Designing an antibody against a Rhodoblastus DUF1876 protein

The target is a DUF1876 domain-containing protein from Rhodoblastus sp., or possibly one domain of it. The site spans strands, the face of a helix and nearby loops. The binder is an antibody Fv, with its heavy and light chains each numbered sequentially.

Target: MALFHMQIVAPDGRDPTECQAELASSRDVWRWIEHVVLRDAHRDGTIRVRDARGDVVVLTGARAARACAIARRTGDALERLAIAV

Starting design: VH: QVQLVQSGAEVKKPGSSVKVSCKTSGGTFDYNTLNWVRQAPGQGPEWMGRVLPIFDSTNYAQKFQGRITITADKSTSTAYMELSSLTSEDTAIYYCARLNNFDYSSARDYWGQGTLVTVSS VL: QSVLTQPPSASGTPGQRVTISCSGSSSNIGSLYVNWYQHLPGTAPKLLMSSGNKRASGVPARFSGSKSGTSASLAISGLRSEDEADYYCASYDSSLSAYVFGGGTKLTVL

Predicted complex (target, then binder):
């Protein structure tokens, strides 16, 4: 088990939403993100996940992550992370 | 605002079990780890275990292995901690909590109000 | 005993500065963070300091903290009678995959 922190920052940069979890592996980080973006379908902004050392392990746009999660769930392979720029 | 609301105080006999509930309001139940911590009279806080609801994954302190079960009901945003084979040494206030251990966050924990469990014959 | 070691007691007079130490290991404080809690009877532990030196919301500036190596320190300046309480350090221990609390320090204000 390893500690991870997710921050979701709205496009205006105010009042970030924060979550913490112990996950079995870094592979579970993407499953964790998928649950968030699929449960909060209208969520926008930037998702940043840090490991216990403070290193950023995922940085993605919430809309792009949701699109990838939907594609993965409909049988499409999730081949790459989408980064909103 | 995240709030954690626990079930009421209980009086139990030795050898029995107790099940304490913790309802989360204000969102984010599914994807946050929820911890259980107890504090016995004259002692410091003691971490008992955790659950991550979205994966139904649990981890227990070694001391409680075999006596503790933590579950989560995502449909009601409610977690449960059940402790079996109670003794008088289990008399304590039991808390659910979202603990912060990152320097990046807003330096905020969320704690339930506590549930007093008294074990006496 | 406790994974994190604290002195069992500390004392001071009003206006003084007192410090409370916490000694851990490379699997907790040394690699992660340390939090400090104030505990008053009949209440949940109250978060005072996060990450060793970040004050929680509503905590007076006279509370400060530091972390060095595998150890941490909580300092209370301008000591007040209301500061009389139990103080606990806490961390996550990666080797145990568990949260750990110190044994606590009972602060007496003389």
């Amino acid at each position: 088990m390893a500690l991870f922190h997710m921050q979701i920052v709205a496009p205006d940069g105010r009042d970030p939403t924060e979550c913490q979890a112990e996950l079995a592996s870094s592979r579970d980080v993407w499953r964790w993100i998928e649950h968030v973006v699929l449960r909060d379908a209208h969520r926008d902004g930037t998702i940043r996940v840090r490991d216990a050392r403070g290193d950023v392990v995922v940085l993605t746009g919430a809309r792009a992550a949701r699109a990838c999660a939907i594609a993965r769930r409909t049988g499409d392979a999730l081949e790459r992370l989408a980064i909103a720029v | 605002q995240v709030q954690l609301v626990q079930s009421g105080a209980e009086v139990k006999k030795p050898g029995s079990s107790v099940k304490v509930s913790c309802k989360t309001s204000g969102g984010t139940f599914d994807y946050n780890t929820l911890n259980w911590v107890r504090q016995a009279p004259g002692q410091g806080p003691e971490w008992m275990g955790r659950v991550l609801p979205i994966f139904d994954s649990t981890n227990y302190a070694q001391k409680f292995q075999g006596r503790i079960t933590i579950t989560a009901d995502k449909s009601t945003s409610t977690a449960y901690m059940e402790l079996s084979s109670l003794t008088s040494e289990d008399t304590a206030i039991y808390y659910c909590a979202r603990l912060n251990n990152f320097d990046y966050s807003s330096a905020r924990d969320y704690w339930g109000q506590g549930t007093l469990v008294t074990v006496s014959s | 005993q406790s994974v994190l070691t604290q002195p069992p007691s500390a004392s001071g007079t009003p206006g003084q500065r007192v410090t409370i130490s916490c000694s851990g290991s490379s699997s907790n404080i040394g690699s992660l963070y340390v939090n400090w809690y104030q505990h008053l009877p009949g209440t949940a532990p109250k978060l005072l300091m996060s990450s060793g030196n970040k004050r929680a919301s509503g905590v007076p500036a006279r509370f400060s903290g530091s972390k060095s190596g595998t150890s941490a320190s909580l300092a209370i300046s301008g000591l007040r009678s209301e500061d009389e309480a139990d103080y606990y350090c806490a961390s996550y221990d990666s080797s145990l995959s568990a949260y750990v609390f110190g044994g606590g320090t009972k602060l007496t204000v003389l």

All structures and outcomes here come from a structural model and, though plausible, have not been checked by experiment. Each design is built on and compared with the best so far, called the incumbent.

1. What does heavy Y31I/F102N/S105K do to the starting design? The result is a large predicted loss. In the incumbent, heavy Y31 rests on target C19 and V36, heavy F102 lies against target L3, F4, H5 and Q20, and heavy S105 only grazes the target. The new design has no reliable pose. Removing two aromatic rings probably costs packing, but the substitutions cannot be judged separately.

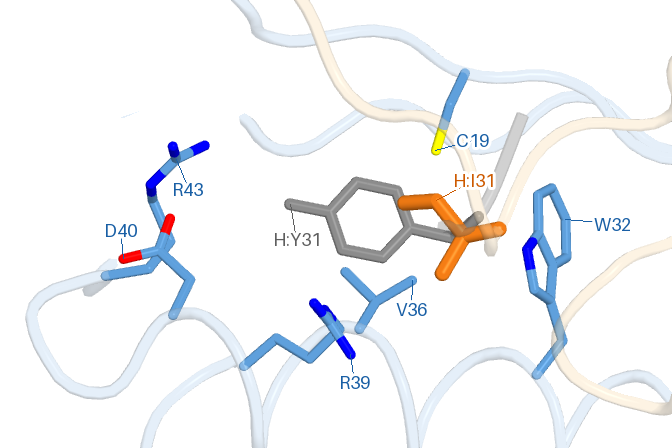
Heavy Y31I near target C19, W32 and V36, with the old side chain gray, the new one orange and target residues blue. The close-ups each come from a single predicted structure, whose polar contacts are dashed; the text goes by what most predictions agree on, which may be fewer bonds.

2. How does heavy F55D fare? It is predicted to bind far worse. Heavy F55, in CDR-H2, packs against target L23, R31, W32 and H35, and with aspartate the model finds no convincing complex. A short, charged side chain probably covers this surface poorly and is costly to bury.

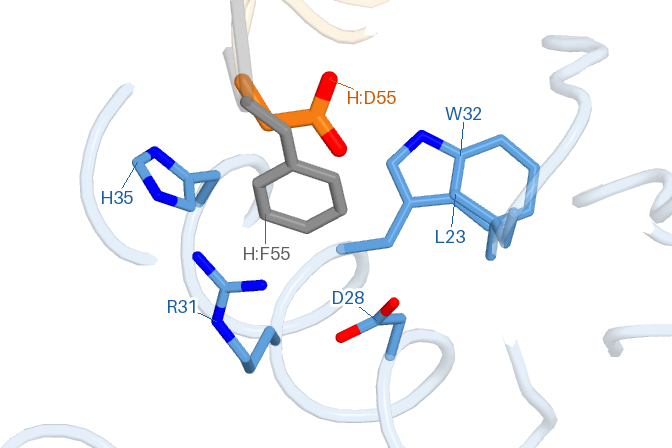
Heavy F55D, laid onto the earlier pose, near target L23, R31, W32 and H35.

3. What follows from heavy D30Y/L99Y with light K54R? This design is a predicted loss. Heavy position 30 trades a salt bridge with target R39 for packing against it. Heavy position 99 only brushes target Q20 before and after, and light position 54 makes no lasting contact. Heavy Y31 also gains packing on target R39, and heavy S105 a hydrogen bond to target E18, so the contacts do not explain the loss.

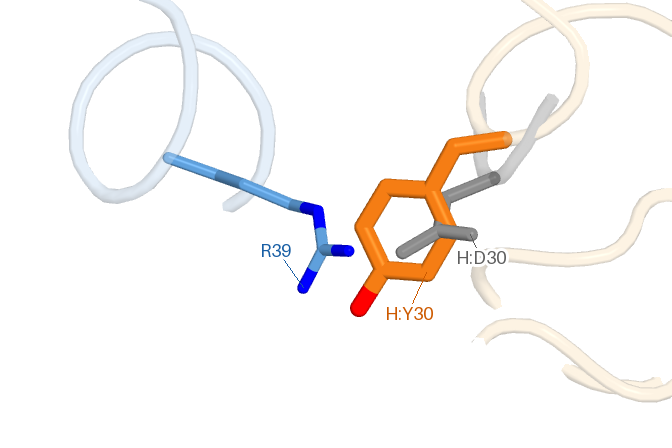
Heavy D30Y beside target R39.

4. What about heavy F55E? Again the predicted loss is large, and no dependable pose emerges. Glutamate reaches farther than aspartate, yet still puts a carboxylate where the ring lay on target L23, R31, W32 and H35. The similar outcomes suggest that extra length cannot make up for burying a charge.

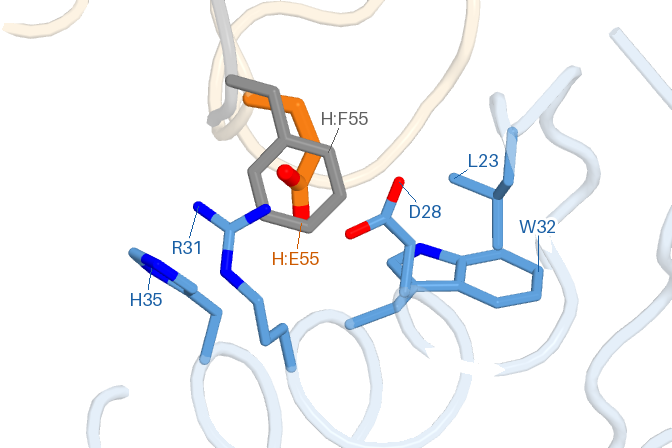
Heavy F55E, laid onto the earlier pose, near target L23, D28, R31 and W32.

5. How does heavy N32E/S105T with light Y92W compare? It is predicted to bind much worse. Heavy N32 touches target C19 and hydrogen-bonds to the backbone of target Q20, light Y92 packs on target L3 and E22, and heavy S105 is peripheral. The model cannot place the new design with confidence. Glutamate lacks the amide donor of asparagine, and tryptophan needs more room than tyrosine, so either could contribute.

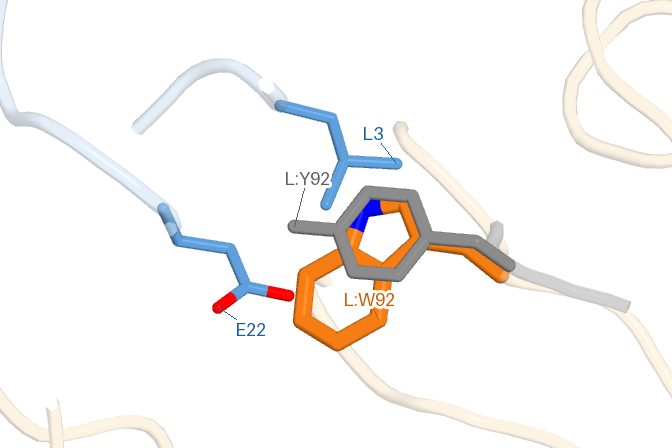
Light Y92W, laid onto the earlier pose, near target L3 and E22.

6. What is the effect of heavy L99N? A large predicted loss follows, with no reliable pose. Heavy L99 scarcely reaches target Q20, so direct contacts offer little explanation. Leucine may instead support the shape of CDR-H3, a role that a polar amide could fill poorly.

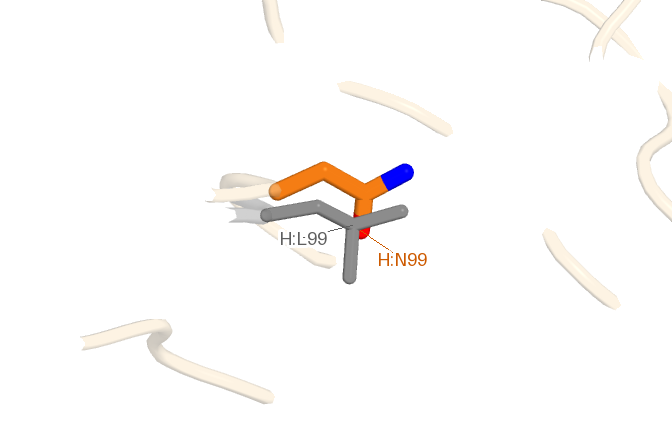
Heavy L99N, with no target residue close enough to be drawn.

7. Where does heavy T33A/I54S/F102N leave the design? It is predicted to bind far worse. Heavy T33 hydrogen-bonds to the backbone of target Q20 and E22, heavy I54 leans on target H35, and heavy F102 covers the strand at target L3, F4 and H5. All become smaller, and the pose becomes uncertain. F102N also appears in design 1, which casts suspicion on it without isolating it.

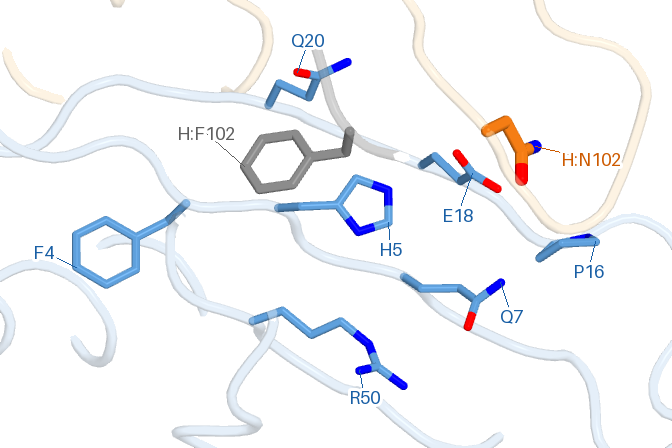
Heavy F102N, laid onto the earlier pose, near target F4, H5 and Q20.

8. What comes of heavy N32F/F55S/Y104F? The predicted loss is large, and the complex has no trustworthy arrangement. Phenylalanine at heavy 32 removes the amide beside target Q20, serine at heavy 55 gives up the ring against the helix, and heavy 104, which packs on target H5 and R50, loses its hydroxyl. The first two are the more drastic chemical changes, but their shares are unknown.

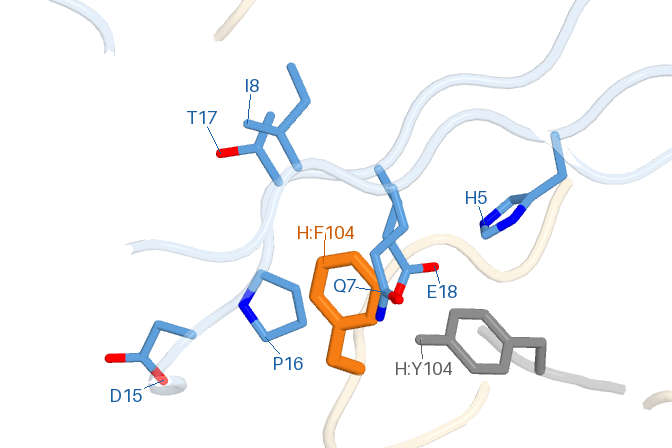
Heavy Y104F, laid onto the earlier pose, near target H5, Q7 and E18.

9. How does heavy N32D/F55Y with light Y92H perform? This design is predicted to bind much worse, and has no well-defined pose. Aspartate at heavy 32 cannot donate a hydrogen bond to the target Q20 backbone. Tyrosine at heavy 55 brings a hydroxyl toward the helix, and histidine at light 92 offers a smaller ring to target L3 and E22. Any of these modest changes might matter.

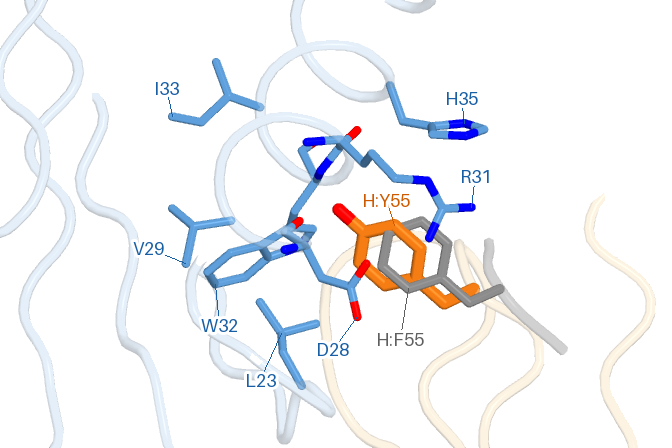
Heavy F55Y, laid onto the earlier pose, near target L23, R31, W32 and H35.

10. What does heavy R50K/Y104Q with light S97Y bring? It brings a large predicted loss. Heavy R50 forms a salt bridge with target E22, heavy Y104 rests on target H5 and R50, and light S97 skims target M1. No credible pose remains. Lysine keeps the charge but not the shape of arginine, glutamine removes a ring and tyrosine adds bulk, so the cause stays open.

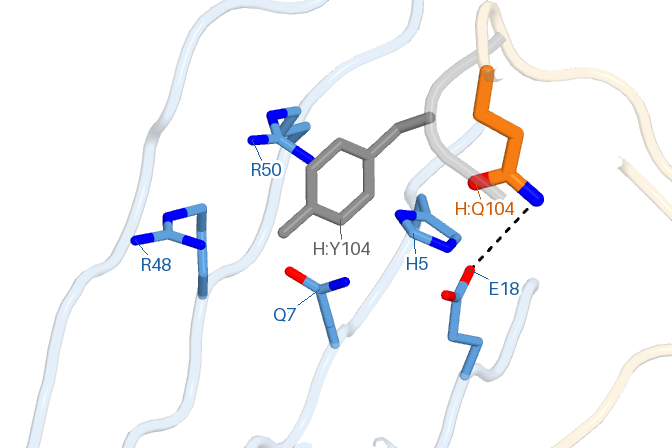
Heavy Y104Q near target H5, Q7 and R50.

11. What does heavy D30Y do alone? It is a predicted gain and replaces the starting design as the incumbent. The salt bridge to target R39 gives way to packing by the tyrosine. Heavy Y31 also packs on that arginine and heavy T33 on target E22, while heavy N100 loses its hydrogen bond to target Q20. Aromatic rings often sit well against arginine, which may outweigh an exposed salt bridge. The loss in design 3 therefore seems to come from its other substitutions.

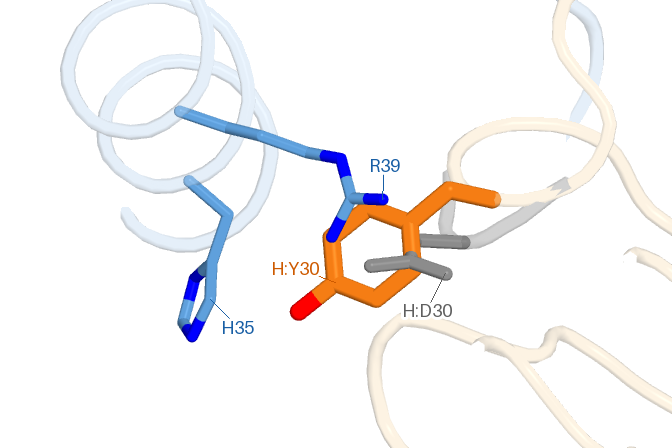
Heavy D30Y near target H35 and R39.

12. What happens with heavy T33D/S106T and light L32N? The design is predicted to bind better, and all three substitutions carry forward. Heavy D33 keeps the hydrogen bonds with the target strand at Q20 and E22, and packs on target A21 instead of E22. Heavy 106 loses a backbone hydrogen bond to target E18, and light 32 gives up packing on target L3 and A52. Elsewhere, heavy N59 gains a hydrogen bond to target E22, heavy F102 reaches target D51, and heavy Y104 shifts from target D51 and G54 toward Q7. The benefit may lie in this rearrangement, with no single substitution credited.

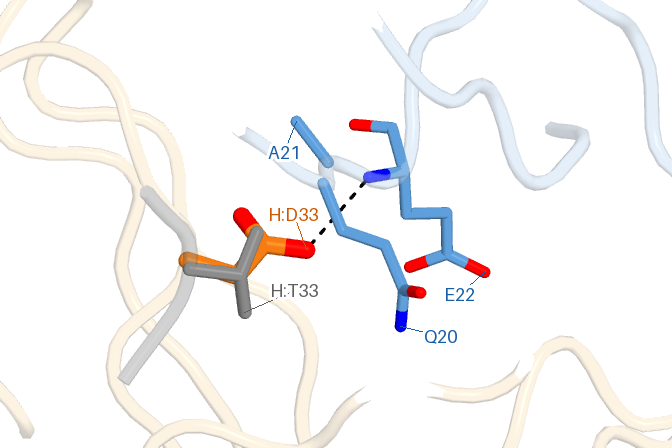
Heavy T33D beside target Q20, A21 and E22.

13. How does heavy F55M/S57T/A107S turn out? This predicted gain makes it the new incumbent. Heavy M55 keeps the packing on target R31, W32 and H35, though not L23, while heavy 57 and 107 make no lasting target contact. Heavy I54 gains a backbone hydrogen bond to target H35 and heavy R50 packs on target E22. However, heavy D33 now sits near the like charge of target E22, and the recent contacts with target D51 and Q7 disappear. Methionine is not isolated here, but its presence suggests that position 55 needs nonpolar bulk and can do without a ring.

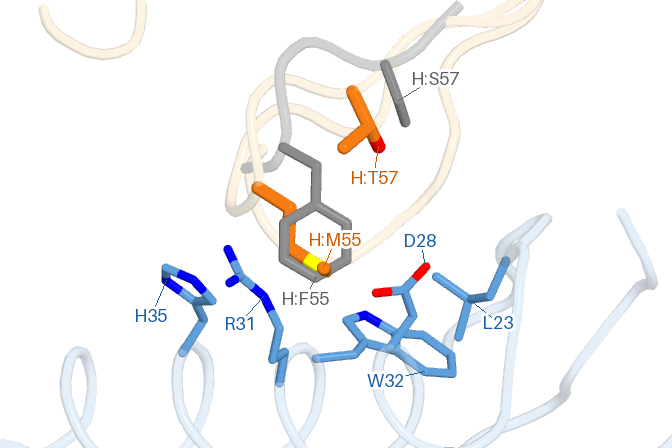
Heavy F55M/S57T near target L23, R31, W32 and H35.

14. What does light K54R do alone? Predicted binding is essentially unchanged, so the incumbent stays. Neither side chain at this CDR-L2 position holds a target contact, and both are positive. This leaves heavy L99Y as the likeliest cause of the loss in design 3, although the background differs.

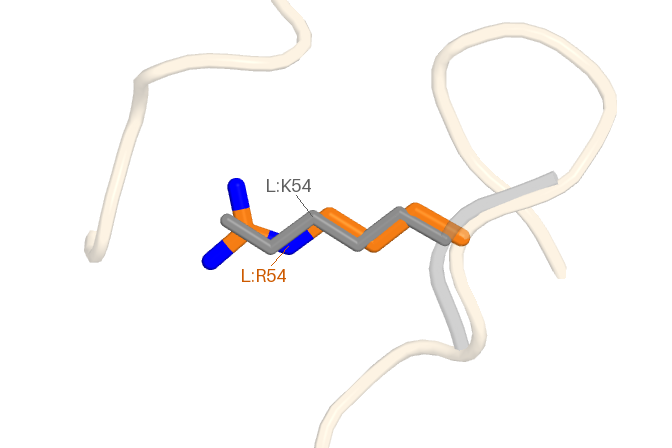
Light K54R, with no target residue close enough to be drawn.

15. What results from heavy D33V/M55T with light S31M? The design is predicted to bind far worse and cannot be placed reliably. Valine removes the polar side chain beside target Q20, A21 and E22, threonine shortens the one lying on target R31, W32 and H35, and light S31 had only grazed target A52. Lost helix packing would fit the earlier results, but the other substitutions may contribute.

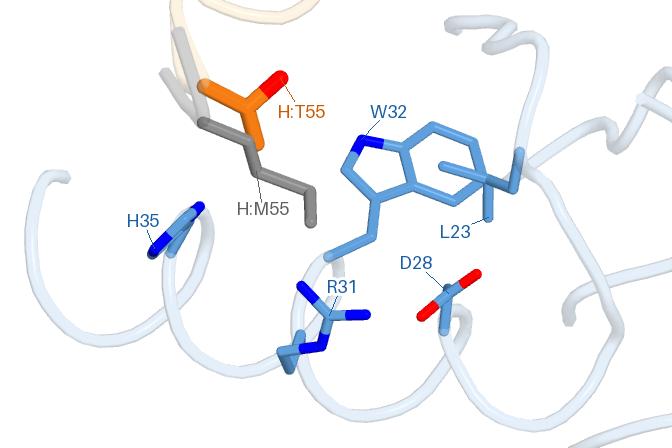
Heavy M55T near target R31, W32 and H35.

The best design overall is design 13, which carries heavy D30Y/T33D/F55M/S57T/S106T/A107S and light L32N. It has a confidently modelled interface and is predicted to bind far better than the start.

Final design: VH: QVQLVQSGAEVKKPGSSVKVSCKTSGGTFYYNDLNWVRQAPGQGPEWMGRVLPIMDTTNYAQKFQGRITITADKSTSTAYMELSSLTSEDTAIYYCARLNNFDYSTSRDYWGQGTLVTVSS VL: QSVLTQPPSASGTPGQRVTISCSGSSSNIGSNYVNWYQHLPGTAPKLLMSSGNKRASGVPARFSGSKSGTSASLAISGLRSEDEADYYCASYDSSLSAYVFGGGTKLTVL

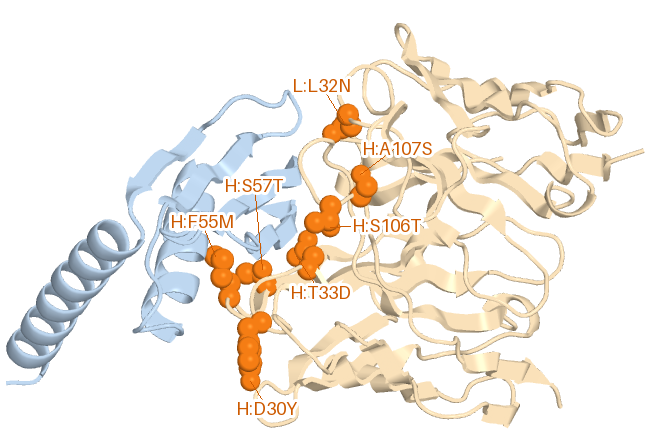
The final complex, with the target pale blue, the binder pale orange and side chains that differ from the start as orange spheres.

Against the target helix, the predictions favor a tyrosine at heavy 30 on target R39, supported by heavy Y31 and I54. At heavy 55 they favor a sizeable nonpolar side chain, phenylalanine or methionine, over target R31, W32 and H35.

Along the strand from target Q20 to E22, they favor hydrogen bonding from heavy N32, N101 and threonine or aspartate at heavy 33, with heavy R50 pairing with target E22. Aromatic heavy F102 and Y104 and light Y92 and Y99 cover the region around target L3 and H5. Where these positions were changed, it was only in combination, so their individual needs are less certain.

The predictions argue most clearly against acidic residues at heavy 55 and against asparagine at heavy 99, where leucine is best kept despite its minimal contact. Small polar residues or tyrosine at heavy 55, and replacements of heavy N32 or F102, appear only in designs with large predicted losses and call for caution.